The starting design was a 113-residue nanobody set against an iron-molybdenum cofactor biosynthesis protein from a candidate division WOR-3 bacterium.

Target sequence: MIKKIATASEDGKVLSSHFGRAKGFVIIEVENSEIKSISFVPNSEPCGNHECDEYHGEHHSRGSKHERILKNLEGVDIVIAGGMGGAIYEELKRAGKQVFITDQRDIMEAIKLLLEGKLDNLEELLH

Starting nanobody: QVQLVESGGGLVQPGRSLRLSCAASGYSDSIILMAWYRQAPGKQRELVASILNEVLTGYADSVKGRFTISRDNGKNTVYLQMNSLKPEDTAVYYCNVDNEDYWGQGTQVTVSS

All structures and binding effects here came from computation, not measurement. Residues are numbered sequentially along each chain, without an antibody scheme.

The nanobody lay along a target strand, with its Leu33 against target Ile38, Ser39 and Phe40 and its Ser50 hydrogen-bonded to that strand's backbone. In CDR2, Leu52, Val55 and Leu56 met mostly hydrophobic surface. Ile32 of CDR1 and Asn53 of CDR2 touched the target loop running from Glu10 to Lys13, while Asp98 of CDR3 paired with target Lys23. Each trial edited the best design so far, called the parent sequence.

## Trial 1: Leu56→Phe

For the Leu56→Phe variant, binding was expected to be weaker than the parent sequence's. Leucine had rested against target Ile35 and Ile38, and with phenylalanine the nanobody could not be placed reliably. A rigid ring may have fitted poorly among those branched side chains.

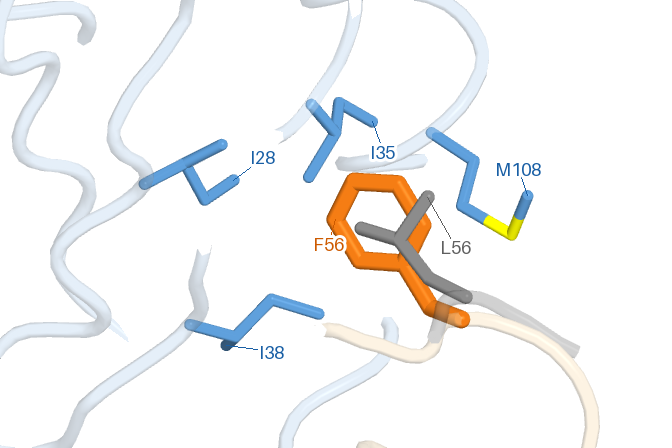
Leu56→Phe, with the old side chain in gray, the new one in orange, and target Ile28, Ile35, Ile38 and Met108 in blue. These views use one predicted model apiece and draw its polar contacts as dashes; a bond that most other predictions lack is treated as absent in the text.

## Trial 2: Thr57→Phe and Gly58→Ala

Owing to Thr57→Phe and Gly58→Ala in CDR2, the modelled complex strengthened. Phe57 only grazed target Ile35 and Ile38, as threonine had, but Ala58 settled against target Ser37 and Ile38, where glycine had made little contact. Binder Asn53 also gained a hydrogen bond to the backbone of target Asp11. The added methyl may have filled a gap, though neither edit was tested alone. Both were carried forward.

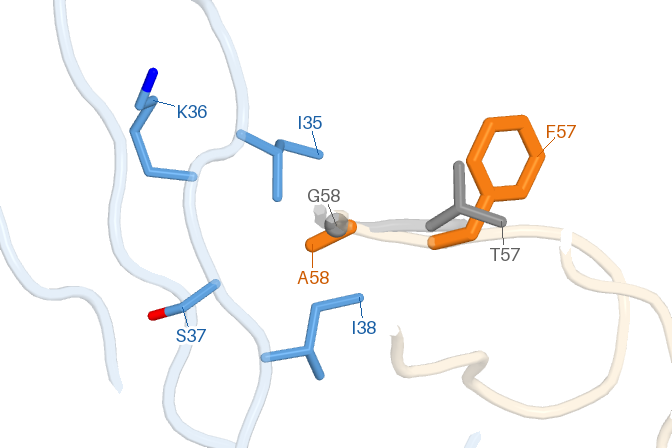
Thr57→Phe and Gly58→Ala beside target Ile35, Lys36, Ser37 and Ile38.

## Trial 3: Ile32→Leu and Ala58→Tyr

With Ile32→Leu and Ala58→Tyr, the predicted result was a large loss of binding. Ile32 had touched target Glu10, Asp11, Gly12, Lys23 and Phe40, and Ala58 had sat close against the strand. No dependable pose emerged. Tyrosine may have been too bulky, or leucine the wrong shape, or both.

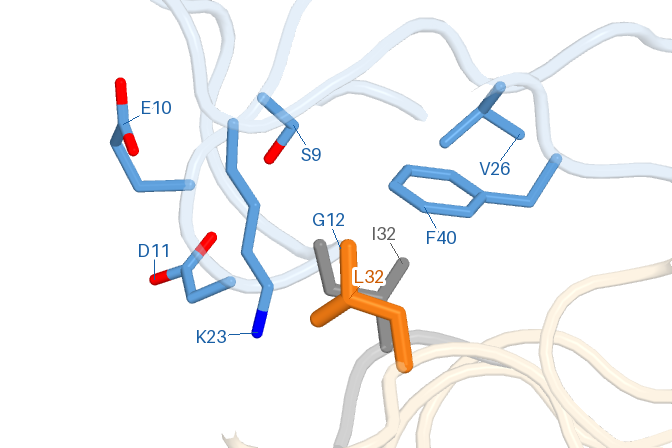
Ile32→Leu among target Glu10, Asp11, Gly12, Lys23 and Phe40.

## Trial 4: Leu56→Gln and Phe57→Ser

For Leu56→Gln with Phe57→Ser, expected binding was on par with the parent sequence's. Gln56 kept leucine's contacts and added target Met108, while Ser57 stayed peripheral. Binder Val55 lost contact with that methionine, and binder Asn53 lost its bond to target Asp11. Gains and losses may have cancelled, and the ring at 57 seemed dispensable. The parent sequence was retained.

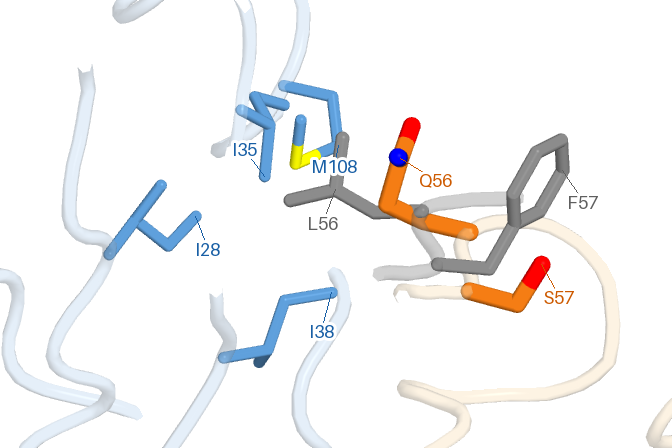
Leu56→Gln and Phe57→Ser near target Ile28, Ile35, Ile38 and Met108.

## Trial 5: Asn53→Met

Asn53→Met greatly weakened the predicted complex. Asparagine had hydrogen-bonded to the backbone of target Asp11 and leaned on target Lys13. Methionine's side chain cannot donate such a bond, which may explain why the variant found no convincing position.

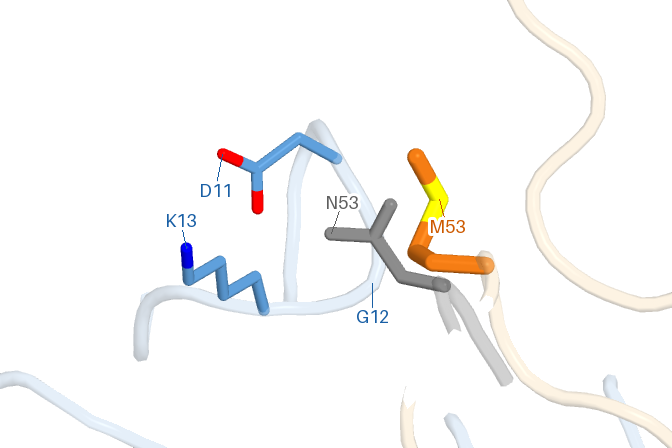
Asn53→Met beside target Asp11, Gly12 and Lys13.

## Trial 6: Ser50→Ala

When binding was computed for Ser50→Ala, the result was a large loss. Removing the hydroxyl removed the hydrogen bond to the backbone of target Ile38, which alanine scarcely reached. New contacts from binder Asn53 to target Gly12 and binder Asn99 to target Ser39 did not compensate, suggesting that this small serine anchored CDR2 to the strand.

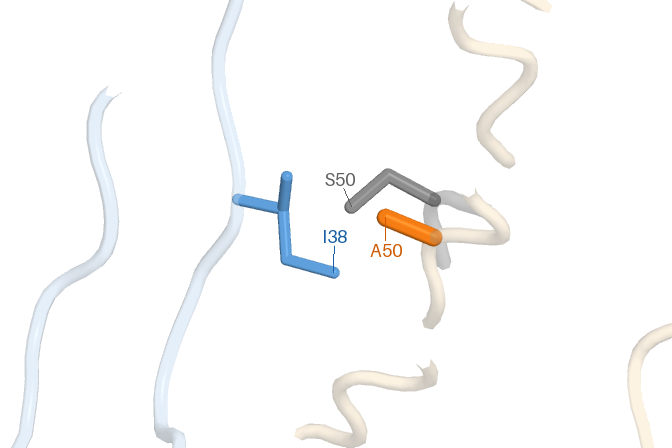
Ser50→Ala next to target Ile38.

## Trial 7: Leu52→Met and Asp98→Glu

The variant with Leu52→Met and Asp98→Glu was expected to bind far more weakly than the parent sequence. Leu52 had fitted against target Gly12, Val26 and Ile38, while Asp98 had formed a salt bridge with target Lys23 and touched target Phe40. Both edits preserved chemical character but lengthened the side chain, so the lack of a reliable pose hinted at tight geometry at one site or both.

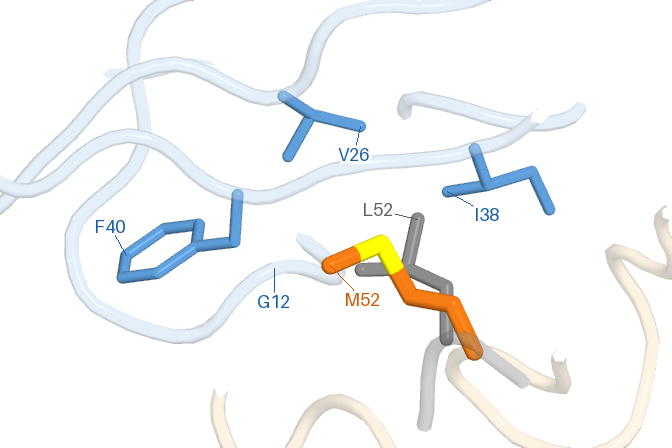
Leu52→Met among target Gly12, Val26, Ile38 and Phe40.

## Trial 8: Ile32→Gln and Ala58→Gly

With Ile32→Gln and Ala58→Gly, the modelled complex weakened. The nanobody sat differently: Gln32 traded isoleucine's broad packing for a hydrogen bond to target Lys23, and Gly58 gave up alanine's contacts, merely brushing target Phe40. The new bond apparently could not replace the packing lost at both sites.

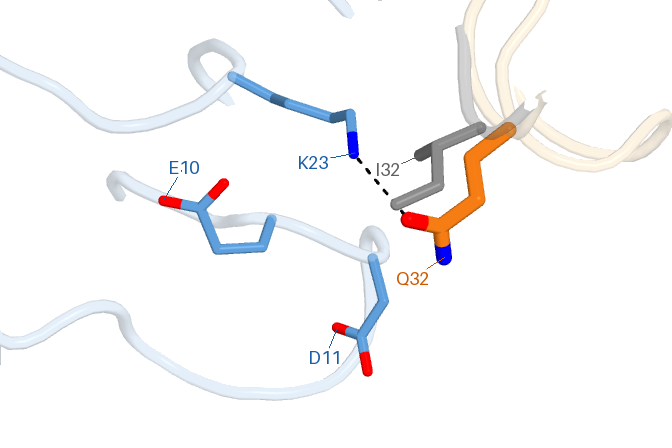
Ile32→Gln near target Glu10, Asp11 and Lys23, with the old binder laid onto the new pose.

## Trial 9: Leu56→Met

For Leu56→Met, the binding prediction was a gain over the parent sequence. Where leucine had met target Ile35 and Ile38, methionine reached target Ile28 and the helix residues Ile107 and Met108. A flexible, unbranched chain probably suited this hydrophobic patch, consistent with glutamine being tolerated and phenylalanine faring worse. Binder Asn53 switched its backbone partner from target Asp11 to Gly12, and binder Ala58 lost its packing against target Ile38. Met56 joined the parent sequence.

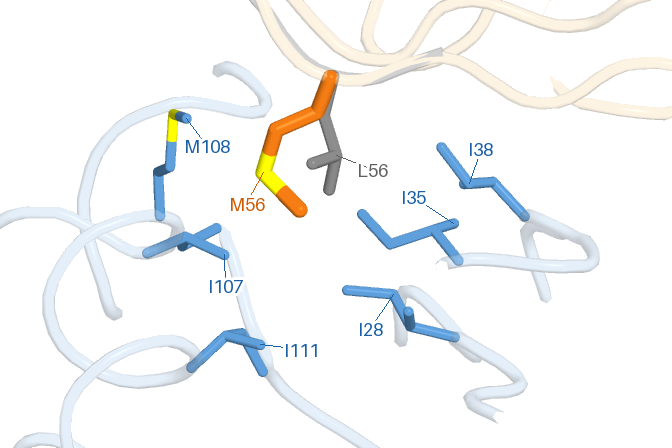
Leu56→Met among target Ile28, Ile35, Ile38, Ile107, Met108 and Ile111.

## Trial 10: Asp98→Phe

Owing to Asp98→Phe, the predicted complex weakened sharply. Aspartate had paired with target Lys23 beside target Phe40. The variant had no trustworthy pose, so the cost could have come from lost charge, added bulk or both.

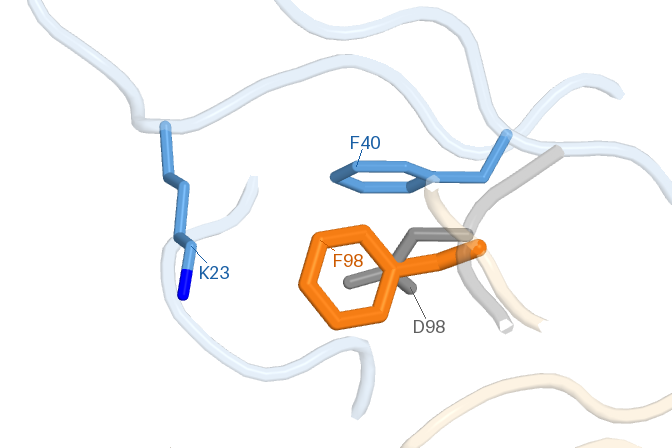
Asp98→Phe beside target Lys23 and Phe40.

## Trial 11: Asn99→Tyr

For the CDR3 edit Asn99→Tyr, expected binding was far weaker than the parent sequence's. Tyrosine kept asparagine's contact with target Phe40 and added target Ser39, and CDR2 gained contacts with target Asp11 and Ile38. However, binder Asp98 lost its salt bridge to target Lys23, and binder Met56 slipped off target Ile107. The ring may have nudged the interface away from more valuable interactions.

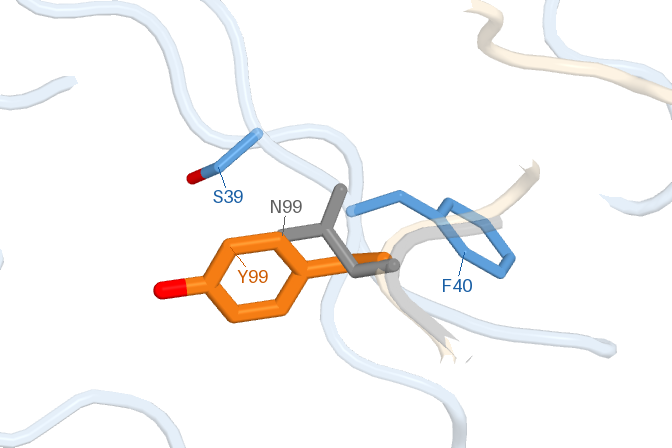
Asn99→Tyr beside target Ser39 and Phe40.

## Trial 12: Asp29→Glu and Ser30→Arg

Computed binding for Asp29→Glu with Ser30→Arg, both in CDR1, showed a gain. Asp29 had hardly reached target Lys23, whereas the longer glutamate lay against it and formed a salt bridge. Arg30 kept serine's contact with target Asp11 but lost the backbone hydrogen bond to target Lys23, and binder Leu52 drew away from target Ile38. Better charge matching was a plausible cause, though the edits were not separated. Both were carried forward.

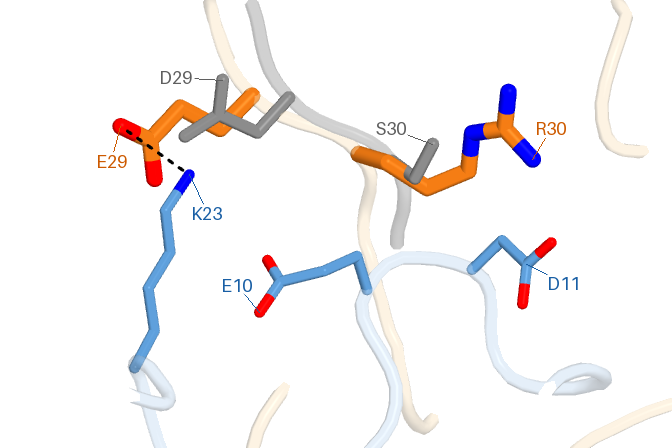
Asp29→Glu and Ser30→Arg near target Glu10, Asp11 and Lys23.

## Trial 13: Leu33→Ile and Leu52→Asp

For Leu33→Ile with Leu52→Asp, binding was expected to fall far below the parent sequence's. Leu33 had covered target Ile38, Ser39 and Phe40, and Leu52 had covered target Gly12 and Val26. The variant could not be placed with confidence. A charge facing nonpolar surface was one possible cause, and altered branching at 33 another.

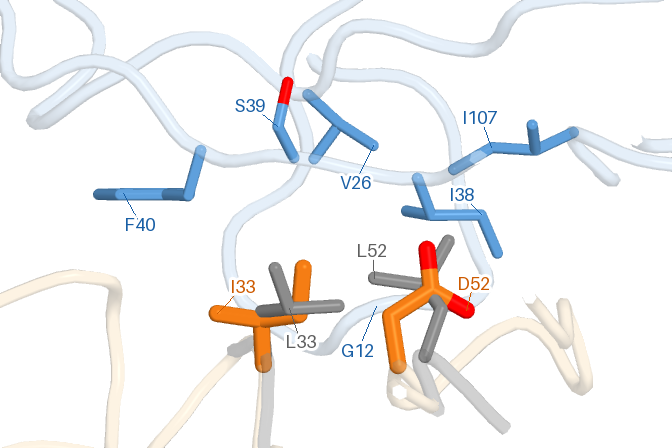
Leu33→Ile and Leu52→Asp near target Gly12, Val26, Ile38 and Phe40, with the variant laid onto the earlier design's pose.

## Trial 14: Leu52→Thr and Met56→Leu

Together, Leu52→Thr and Met56→Leu weakened the modelled complex. Thr52 gained a hydrogen bond to the backbone of target Gly12 but lost target Val26. Leu56 touched target Ile28 and Ile38, giving up target Ile35, Ile107 and Met108. Shorter hydrophobic reach at both positions probably outweighed the new bond.

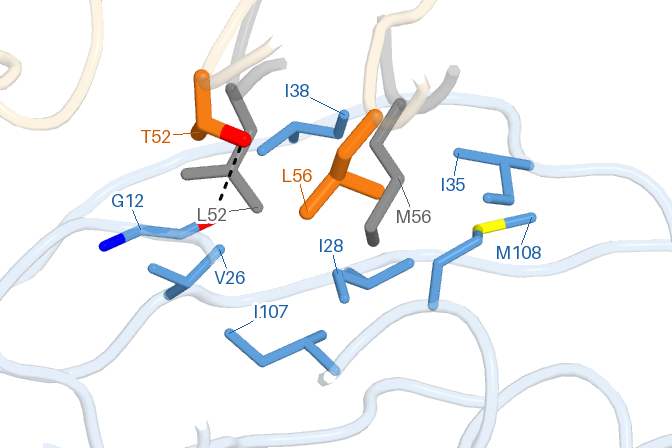
Leu52→Thr and Met56→Leu among target Gly12, Val26, Ile28, Ile38, Ile107 and Met108.

## Trial 15: Leu52→Asp and Asp98→Ser

The predicted result for Leu52→Asp with Asp98→Ser was a large loss of binding. In this parent sequence, Leu52 met target Gly12 and Val26, while Asp98 simply rested on target Phe40. Without a credible pose, the contacts could not show how much each edit cost.

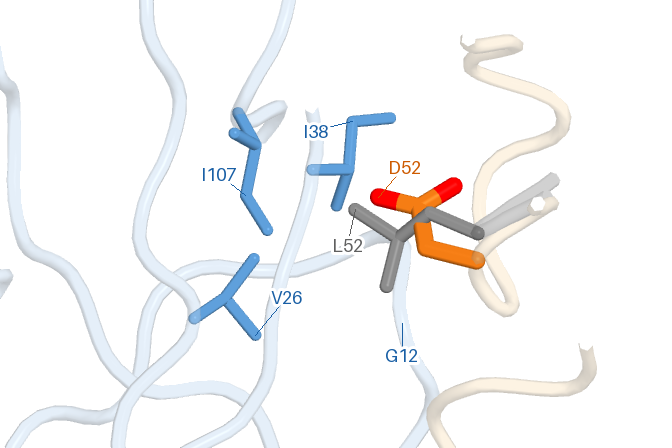
Leu52→Asp near target Gly12, Val26, Ile38 and Ile107, with the variant superimposed on the earlier design's pose.

## Trial 16: Leu52→Asp

For Leu52→Asp alone, expected binding was far weaker than the parent sequence's. This edit was enough to leave the pose uncertain. A carboxylate replacing leucine against target Val26 would probably have to shed water without gaining a charged partner.

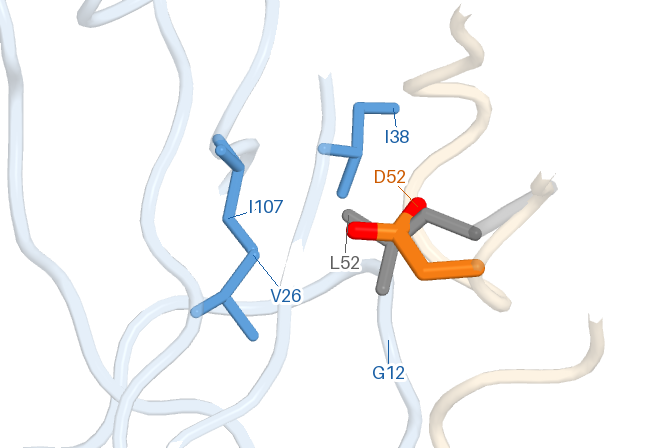
Leu52→Asp overlaid on the earlier design's pose, beside target Gly12, Val26, Ile38 and Ile107.

## Trial 17: Leu52→Ala

Owing to Leu52→Ala, the computed complex weakened greatly. Alanine lost leucine's contact with target Val26 and only skimmed target Asp11 and Gly12. Since no charge was introduced, this suggested that position 52 needed enough hydrophobic bulk to fill the space.

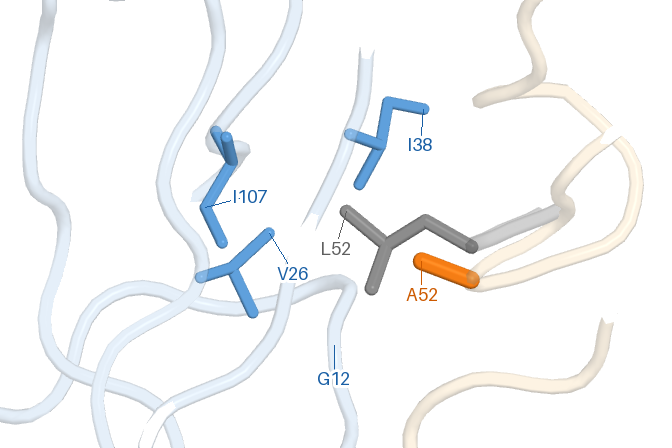
Leu52→Ala among target Gly12, Val26, Ile38 and Ile107.

## Trial 18: Glu29→Asp and Ile32→Leu

For Glu29→Asp with Ile32→Leu, predicted binding showed a large loss. Asp29 kept the salt bridge to target Lys23 but no longer lay against it, and Leu32 kept target Asp11 and Phe40 but lost target Glu10. These modest changes did not fully explain so large a drop, and neither edit could be singled out.

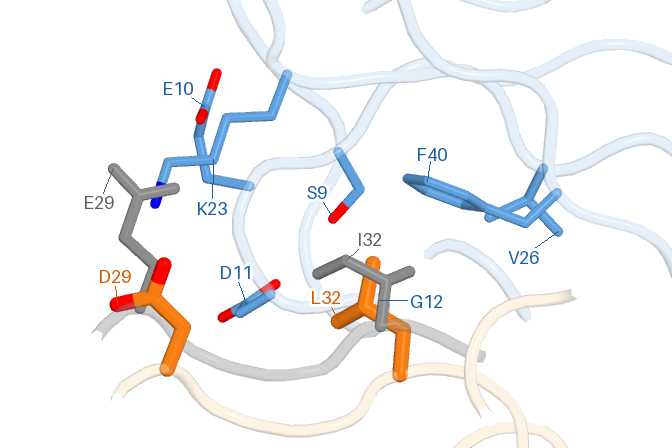
Glu29→Asp and Ile32→Leu near target Glu10, Asp11, Lys23 and Phe40.

## What the target wants from a binder

The best design was the one from trial 12, carrying Asp29→Glu, Ser30→Arg, Leu56→Met, Thr57→Phe and Gly58→Ala. It was predicted to bind far better than the start, with a confidently modelled interface.

Final nanobody: QVQLVESGGGLVQPGRSLRLSCAASGYSERIILMAWYRQAPGKQRELVASILNEVMFAYADSVKGRFTISRDNGKNTVYLQMNSLKPEDTAVYYCNVDNEDYWGQGTQVTVSS

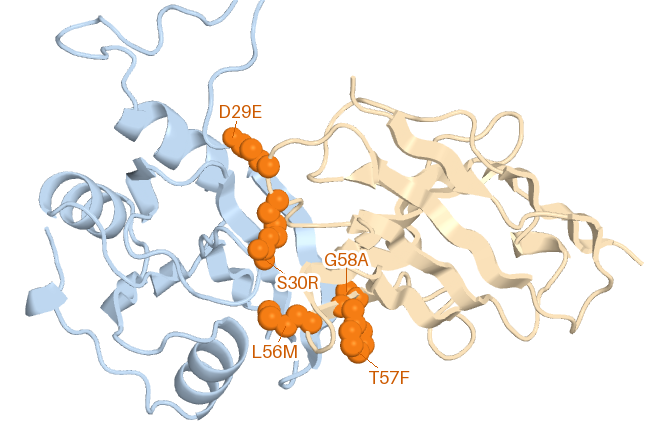
The final complex, with the target in pale blue, the binder in pale orange and side chains that differ from the start as orange spheres.

The predictions favored a hydrophobic center in CDR2: leucine at 52 against target Val26, and flexible methionine at 56 reaching target Ile28, Ile107 and Met108. Beside these, they favored small polar side chains that bond to the target's backbone, with Ser50 on the strand and Asn53 on the loop.

In CDR1, they favored Glu29 opposite target Lys23, Arg30 near target Asp11, and Ile32 and Leu33 over target Phe40. Those preferences, like that for alanine at 58, rested on paired edits and were less certain. Position 57 made little contact.

The edits to avoid, by these predictions, were aromatic rings at binder positions 56, 98, 99 and possibly 58, a charged or very small side chain at 52, and any that removed the hydrogen-bonding groups at 50 or 53.